Our target is flavodoxin from the Terrabacteria group.

Target sequence: MKTVLVVYWSMSGNTELMAKKISEGADADLFTIDEISPEEALKYDKIAFGCPSMGDEFEEGEEFYQWYQNLEYQLDGKKIAIFGSYGWGSGEWMEDWEERLEEAGYDLFEEALMVNEAPGPQEEEDCFNFGKRFKDY

Starting nanobody sequence: ELQLVESGGGLVQAGGSLTVSCAASGFAIRFFVMGWSRQAPGKERELVAYIRIRGHTTYEDTVKGRFTISRDNAKNTLYLQMNSLKPEDTAMYYCARREFFGSKFSYWGQGTQVTVSG

Modelled complex:
């Protein structure tokens, strides 16, 4: 078991690419929400969570929410990072997520890492470097 | 169970004031962006105000300066103070919560009617 977990949900694959690059940079264990339980995820001291923008009509975000919702109340003592991609809008879902973690008093690493649509080479490098910094956090 | 219960509506004279309330249960409002929407007969529901988790407020242009959204996290209750009411403010008022990982607001209550006469 490595020191960093990267766990994510992805629909179009954009958040999945981010998760892979962050995991490479952090030398992390990498799982989807289907591959790791919340209880197993909570065994890690450093956790990066990935979820894309759900949009106005997106119902698949319910899976991430159901997996994540009770876990969020158990993040005391953890070092947390959040990331995701979005297709339209201004990143409000990520701002809400950041504010919620801060209101709960959790230890949030940097700002959430957001990418509009598919990550290009620069965004892939940004994801790798984000993971590298998170590992050292 | 997640519930939002609106109350405090009524009949008020133009130029008057009214505060509506929304009691939430099943979740803690301090962790969500909360809002008020209204729906007049034959019209679509429109978001009129919302308050972010850290307290920043945003208002629809036609109510800015007249309405104030606020919350009491200890009572798990959201408020909308409406001043200088106009007949066009007549609507059913609904409390709303922004979805956990989305941008849409969801509604669970029956609403509270505000009727502005004159």
């Amino acid at each position: 078991m490595k020191t960093v977990l990267v766990v994510y949900w992805s629909m179009s694959g954009n958040t999945e690419l981010m998760a892979k690059k962050i995991s490479e940079g952090a030398d992390a264990d990498l799982f989807t929400i289907d591959e790791i339980s919340p209880e197993e995820a909570l065994k890690y001291d450093k956790i990066a969570f990935g979820c894309p923008s759900m949009g106005d009509e997106f119902e698949e975000g319910e899976e991430f929410y159901q997996w994540y919702q009770n876990l969020e109340y158990q993040l005391d003592g953890k070092k947390i990072a959040i990331f995701g991609s979005y297709g339209w809008g201004s990143g409000e879902w990520m701002e809400d997520w950041e504010e919620r973690l801060e209101e709960a008093g959790y230890d949030l690493f940097e700002e959430a890492l957001m990418v509009n649509e598919a990550p290009g080479p620069q965004e892939e490098e940004d994801c790798f470097n984000f993971g590298k910094r998170f590992k050292d956090y | 169970e997640l519930q939002l219960v609106e109350s405090g509506g009524g009949l008020v004279q133009a130029g008057g004031s009214l505060t509506v309330s929304c009691a939430a249960s099943g979740f803690a409002i301090r962790f969500f962006v909360m809002g008020w929407s209204r729906q007049a007969p034959g019209k679509e529901r429109e978001l009129v105000a919302y308050i972010r988790i850290r307290g920043h407020t945003t208002y629809e242009d036609t109510v800015k300066g007249r309405f104030t959204i606020s919350r009491d996290n200890a009572k798990n209750t959201l408020y909308l103070q409406m001043n200088s009411l106009k007949p066009e403010d007549t609507a059913m008022y609904y409390c709303a919560r922004r979805e956990f990982f989305g941008s849409k607001f969801s509604y669970w209550g029956q609403g509270t009617q505000v009727t502005v006469s004159g």

Every effect reported here rests on how a prediction model rates the interface, so structures and outcomes alike are computed, not measured.

We begin with p.Ile53His and p.Arg54Asn in the binder's CDR2. Predicted binding is greatly diminished. In the starting design, Ile53 rests against the target's helical residues Glu99, Arg100 and Glu103, and the binder's Arg54 also meets that Glu99. The mutant cannot be placed reliably, so we can only infer that losing a hydrophobic side chain, a positive charge or both is costly.

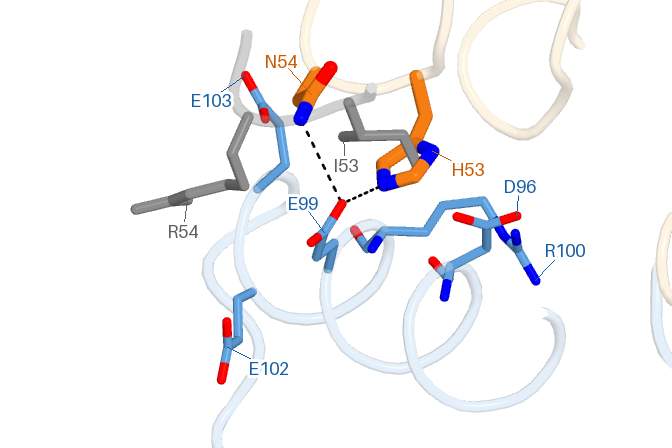
Here are p.Ile53His and p.Arg54Asn near target Glu99, Arg100 and Glu103, with old side chains gray, new ones orange and target residues blue. Each close-up shows one of several predicted models, with close polar atoms joined by dashes; the description keeps to bonds found in a majority of the models.

Again from the start, p.Phe31Asp with p.Phe100Tyr is likely a setback for modelled binding. Phe31 in CDR1 ordinarily covers target Arg100, Glu103 and Ala104, while Phe100 in CDR3 lies against target Tyr65, Tyr68 and Arg100. No dependable pose emerges. Aspartate may be repelled by the nearby glutamate, but we cannot separate that from tyrosine's added hydroxyl.

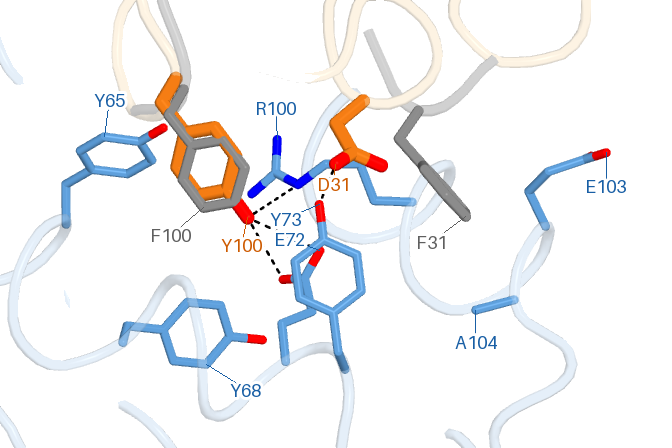
We see p.Phe31Asp and p.Phe100Tyr with target Tyr65, Tyr68, Arg100 and Glu103.

Our comment on p.Arg54Leu: it seems to help predicted binding a great deal. Arginine touches only target Glu99, whereas leucine spans Glu99, Glu102 and Glu103 and makes a backbone hydrogen bond to Glu99. The binder's Arg30 also gains a hydrogen bond to the backbone of target Glu103. Glutamates have nonpolar stems beneath their charged tips, and leucine plausibly fits against these. This mutant becomes the current lead.

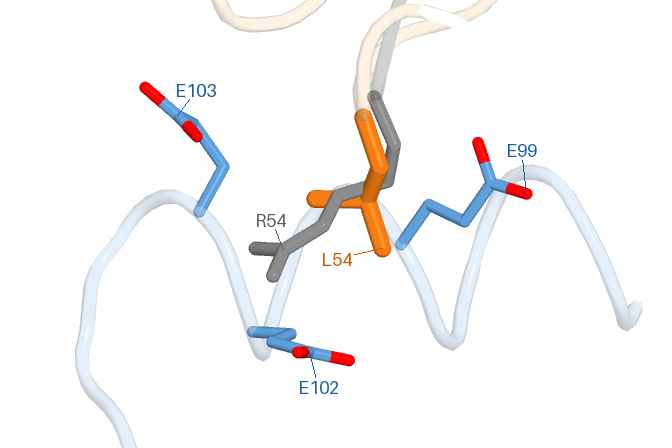
This is p.Arg54Leu beside target Glu99, Glu102 and Glu103.

Next we examine p.Arg98Met with p.Lys104Tyr in CDR3. Computed binding falls far below that of the current lead. There, Arg98 forms salt bridges with target Glu92 and Asp96, while the binder's Lys104 just grazes target Asp56. The mutant's position is uncertain, but removing two positive charges facing an acidic surface is a plausible cause.

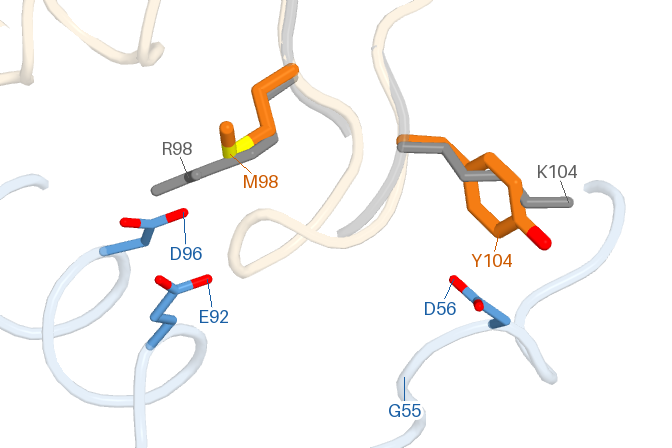
Laid onto the earlier pose, p.Arg98Met and p.Lys104Tyr appear with target Asp56, Glu92 and Asp96.

The pair p.Leu54Ile and p.Ser103Gly is predicted to be a large setback. Isoleucine still touches target Glu99, but loses the backbone hydrogen bond and the reach to Glu102 and Glu103. In CDR3, glycine gives up serine's hydrogen bond to target Asp56, and the binder's Phe101 leaves target Trp97. Branching nearer the backbone at 54, a looser CDR3, or both could be responsible.

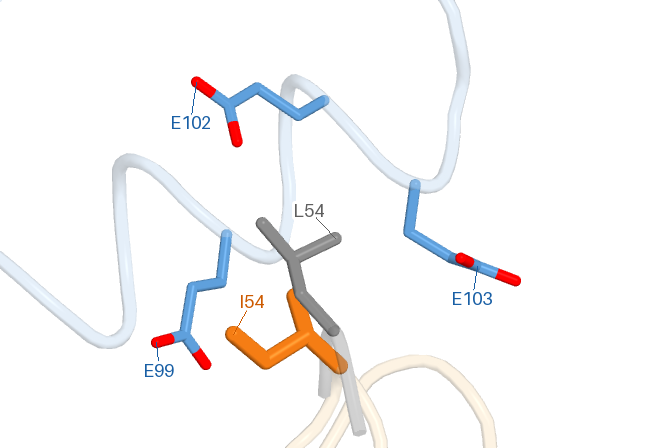
Here p.Leu54Ile is drawn with target Glu99, Glu102 and Glu103.

As for p.Arg30Ala with p.Phe101Ile, it seems to hurt modelled binding badly. In the current lead, Arg30 in CDR1 makes a salt bridge to target Glu103, and the binder's Phe101 nestles among target Cys51, Phe58, Phe64, Tyr65, Trp93 and Trp97. We have no trustworthy arrangement for the mutant, but alanine cannot form that bridge, and isoleucine probably fills the aromatic pocket less well.

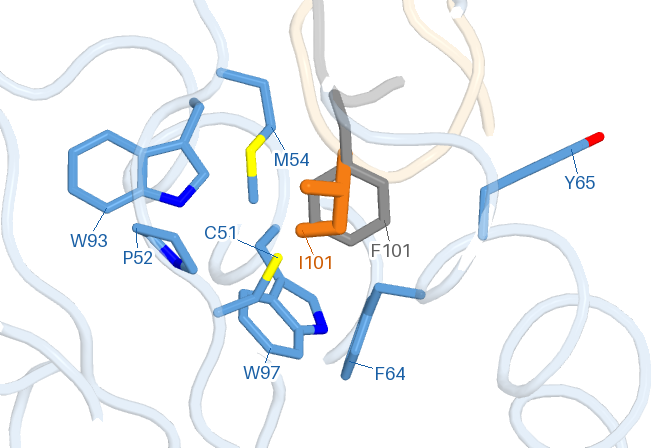
We see p.Phe101Ile among target Cys51, Phe64, Tyr65, Trp93 and Trp97.

Here p.Ile53Gln is examined alone. Predicted binding is sharply diminished. Isoleucine lies along target Asp96, Glu99, Arg100 and Glu103. Glutamine keeps the middle two and hydrogen-bonds to the backbone of Asp96. Although binder Arg52 and Phe100 gain some packing, binder Phe31 loses target Glu103, and binder Phe101 loses target Trp97. A new hydrogen bond apparently does not repay the lost hydrophobic fit.

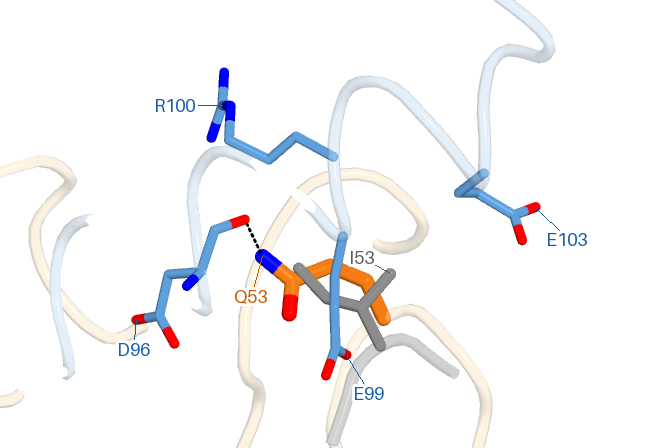
This is p.Ile53Gln with target Asp96, Glu99, Arg100 and Glu103.

Combining p.Phe100Leu and p.Phe105Leu is likely a wash for computed binding. Leu100 keeps target Tyr65 and Arg100, trading Tyr68 and Trp97 for Asp96. Binder position 105 has no lasting contact either way, and binder Ser103 gains a hydrogen bond to the backbone of target Asp56. A ring at binder position 100 thus looks dispensable, but the current lead stays.

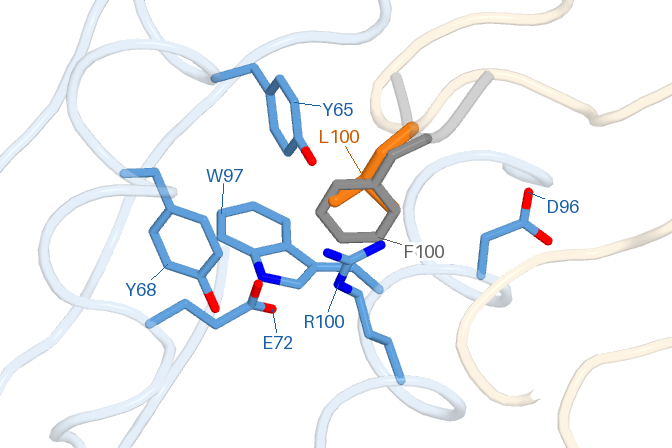
Here p.Phe100Leu appears with target Tyr65, Tyr68, Asp96, Trp97 and Arg100.

Our comment on p.Phe32Trp with p.Phe100Leu: it seems to help predicted binding. In CDR1, Phe32 touches only target Arg100, while the larger tryptophan also reaches Tyr65. The binder's Leu100 keeps target Tyr65, Tyr68 and Arg100 but loses Trp97, and binder Arg52 adds packing against target Glu99. The previous mutant hints that tryptophan supplies the gain, though it is never tested alone. Both substitutions join Leu54 in the current lead.

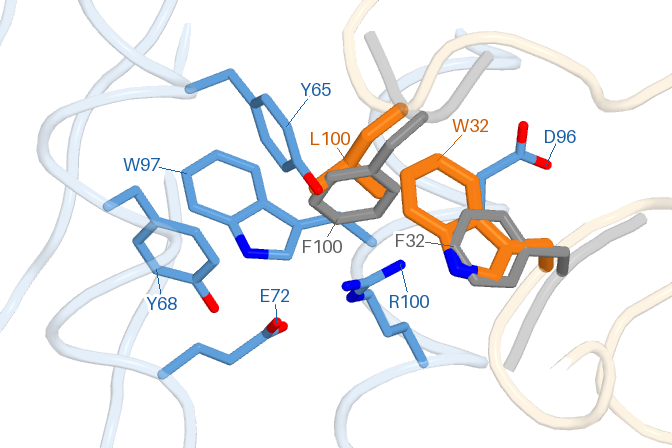
We see p.Phe32Trp and p.Phe100Leu with target Tyr65, Tyr68, Trp97 and Arg100.

Now we examine p.Arg52Asn in CDR2. Expected binding is greatly reduced. Arginine forms salt bridges with target Glu95, Asp96 and Glu99, an acidic cluster on one helix. With asparagine, the binder finds no convincing placement, presumably because a short, neutral side chain offers neither the reach nor the charge.

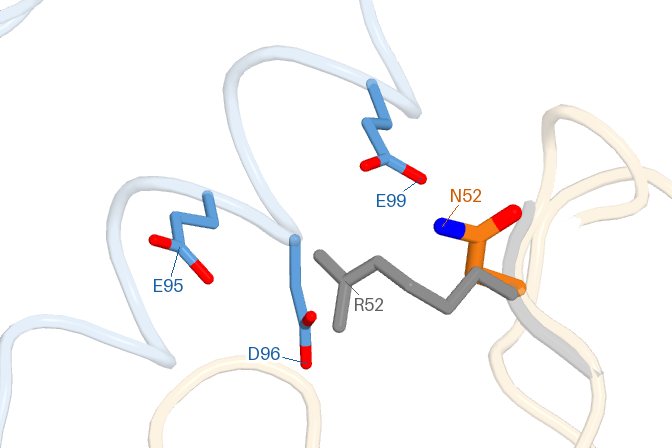
Laid onto the earlier pose, p.Arg52Asn appears with target Glu95, Asp96 and Glu99.

Together, p.Arg30Phe and p.Ile53Phe are likely a major setback for modelled binding. Arg30 holds target Glu103 by charge, packing and a hydrogen bond, and binder Ile53 sits against the same helix, with a backbone hydrogen bond to target Glu99. The new contacts cannot be read with confidence. One ring removes a charge and the other may be too bulky, so either could contribute.

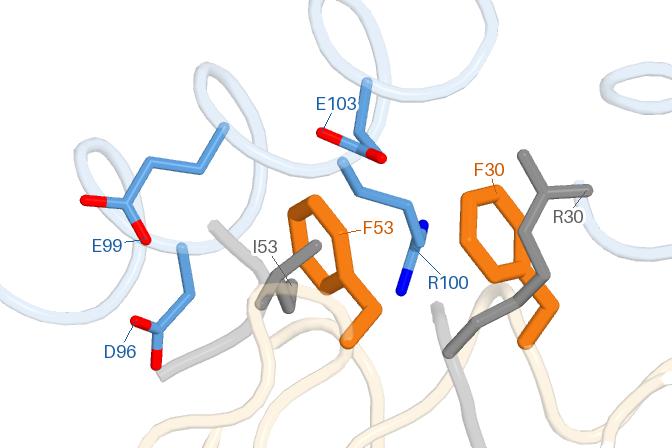
These are p.Arg30Phe and p.Ile53Phe near target Asp96, Glu99, Arg100 and Glu103.

Turning to p.Leu54Asn with p.Phe101Met, this seems to hurt predicted binding severely. Leu54 lies across the target's glutamates, and binder Phe101 occupies the aromatic pocket while its backbone hydrogen-bonds to that of target Met54. With no reliable complex to inspect, we can only suspect that asparagine is too polar, or that flexible methionine is a poor stand-in for a flat ring.

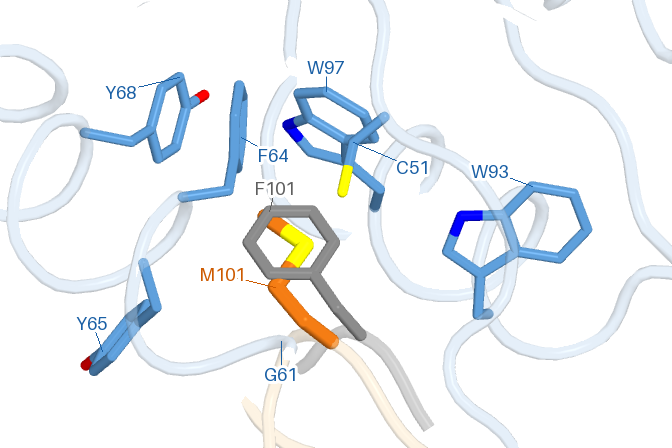
Here p.Phe101Met is drawn among target Phe64, Tyr65, Tyr68, Trp93 and Trp97.

Here we examine p.Phe101Asp by itself. Computed binding drops steeply. Phenylalanine contacts target Cys51, Phe64, Tyr65, Tyr68, Trp93 and Trp97, whereas the mutant has no well-defined pose. Aspartate probably forfeits the ring's packing, and burying its charge among those nonpolar groups would be expensive.

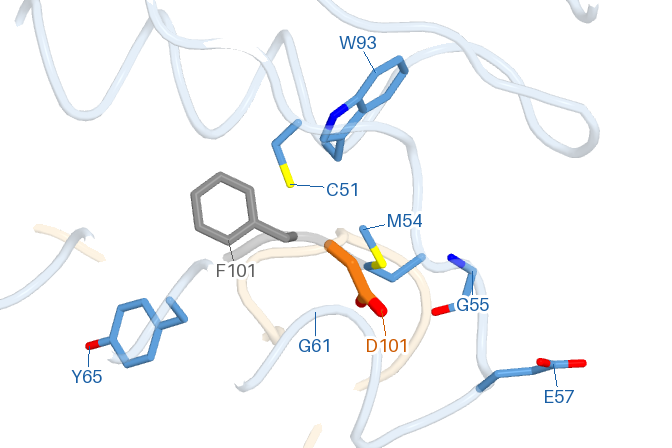
Laid onto the earlier pose, p.Phe101Asp appears with target Cys51, Met54, Tyr65 and Trp93.

The mutant carrying p.Arg30Tyr and p.Arg98Val is expected to be a serious setback. In the current lead, these arginines form salt bridges with target Glu103 and Asp96, respectively. Neither replacement is charged, and the binder's placement becomes uncertain. That fits a need for positive charge, without telling us which arginine matters more.

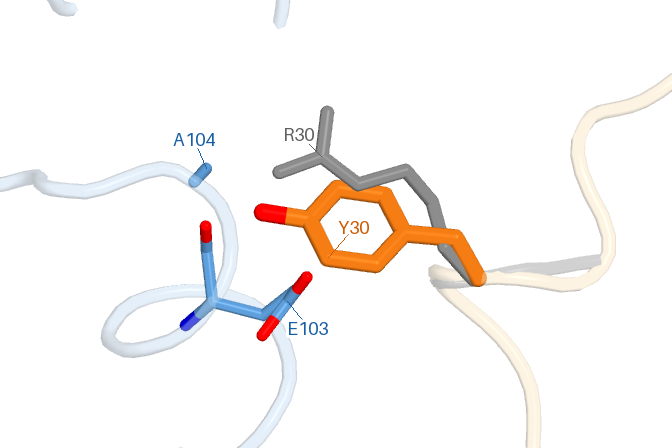
Laid onto the earlier pose, p.Arg30Tyr sits by target Glu103 and Ala104.

Our comment on p.Gly102Ser with p.Phe105Trp, both in CDR3: the pair seems to help predicted binding. Glycine brushes target Gly55 and Trp93, and serine just as lightly brushes Gly55, Asp56 and Phe58. Binder position 105 still has no persistent contact, and binder Phe31, Ile53 and Leu100 lose packing against target Arg100, Asp96 and Tyr68, respectively. The contacts do not explain the gain. Both substitutions are kept.

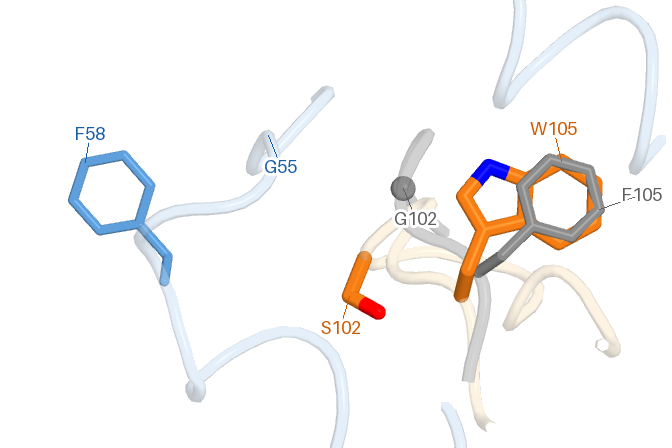
We see p.Gly102Ser and p.Phe105Trp with target Gly55 and Phe58.

That mutant is the best of the series, with predicted binding far better than the start. It carries p.Phe32Trp, p.Arg54Leu, p.Phe100Leu, p.Gly102Ser and p.Phe105Trp.

Final nanobody sequence: ELQLVESGGGLVQAGGSLTVSCAASGFAIRFWVMGWSRQAPGKERELVAYIRILGHTTYEDTVKGRFTISRDNAKNTLYLQMNSLKPEDTAMYYCARRELFSSKWSYWGQGTQVTVSG

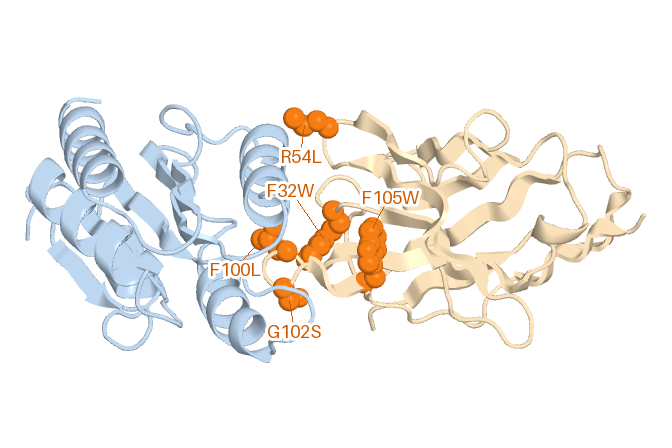
The whole final complex shows the target in pale blue, the binder in pale orange, and side chains that differ from the start as orange spheres.

So what does this target want? The predictions favor arginines at binder positions 30, 52 and 98, facing the target's acidic helix, with the most direct evidence for Arg52. They favor aliphatic Ile53 and Leu54 on the binder, lying along that helix, and Phe101 in the target's aromatic pocket. Binder Phe31 and Trp32 supply neighboring packing, while position 100 accepts leucine or phenylalanine. Binder Ser102 and Trp105 are favored as a pair, for unclear reasons.

The predictions argue against neutralizing those arginines, making 53 polar, or putting aspartate at 101. Paired substitutions also cast doubt on aspartate at 31, phenylalanine at 53, asparagine or isoleucine at 54, and nonaromatic hydrophobic residues at 101. And an acidic surface does not call for positive charge everywhere: at 54, amid glutamates, the predictions much prefer leucine to arginine.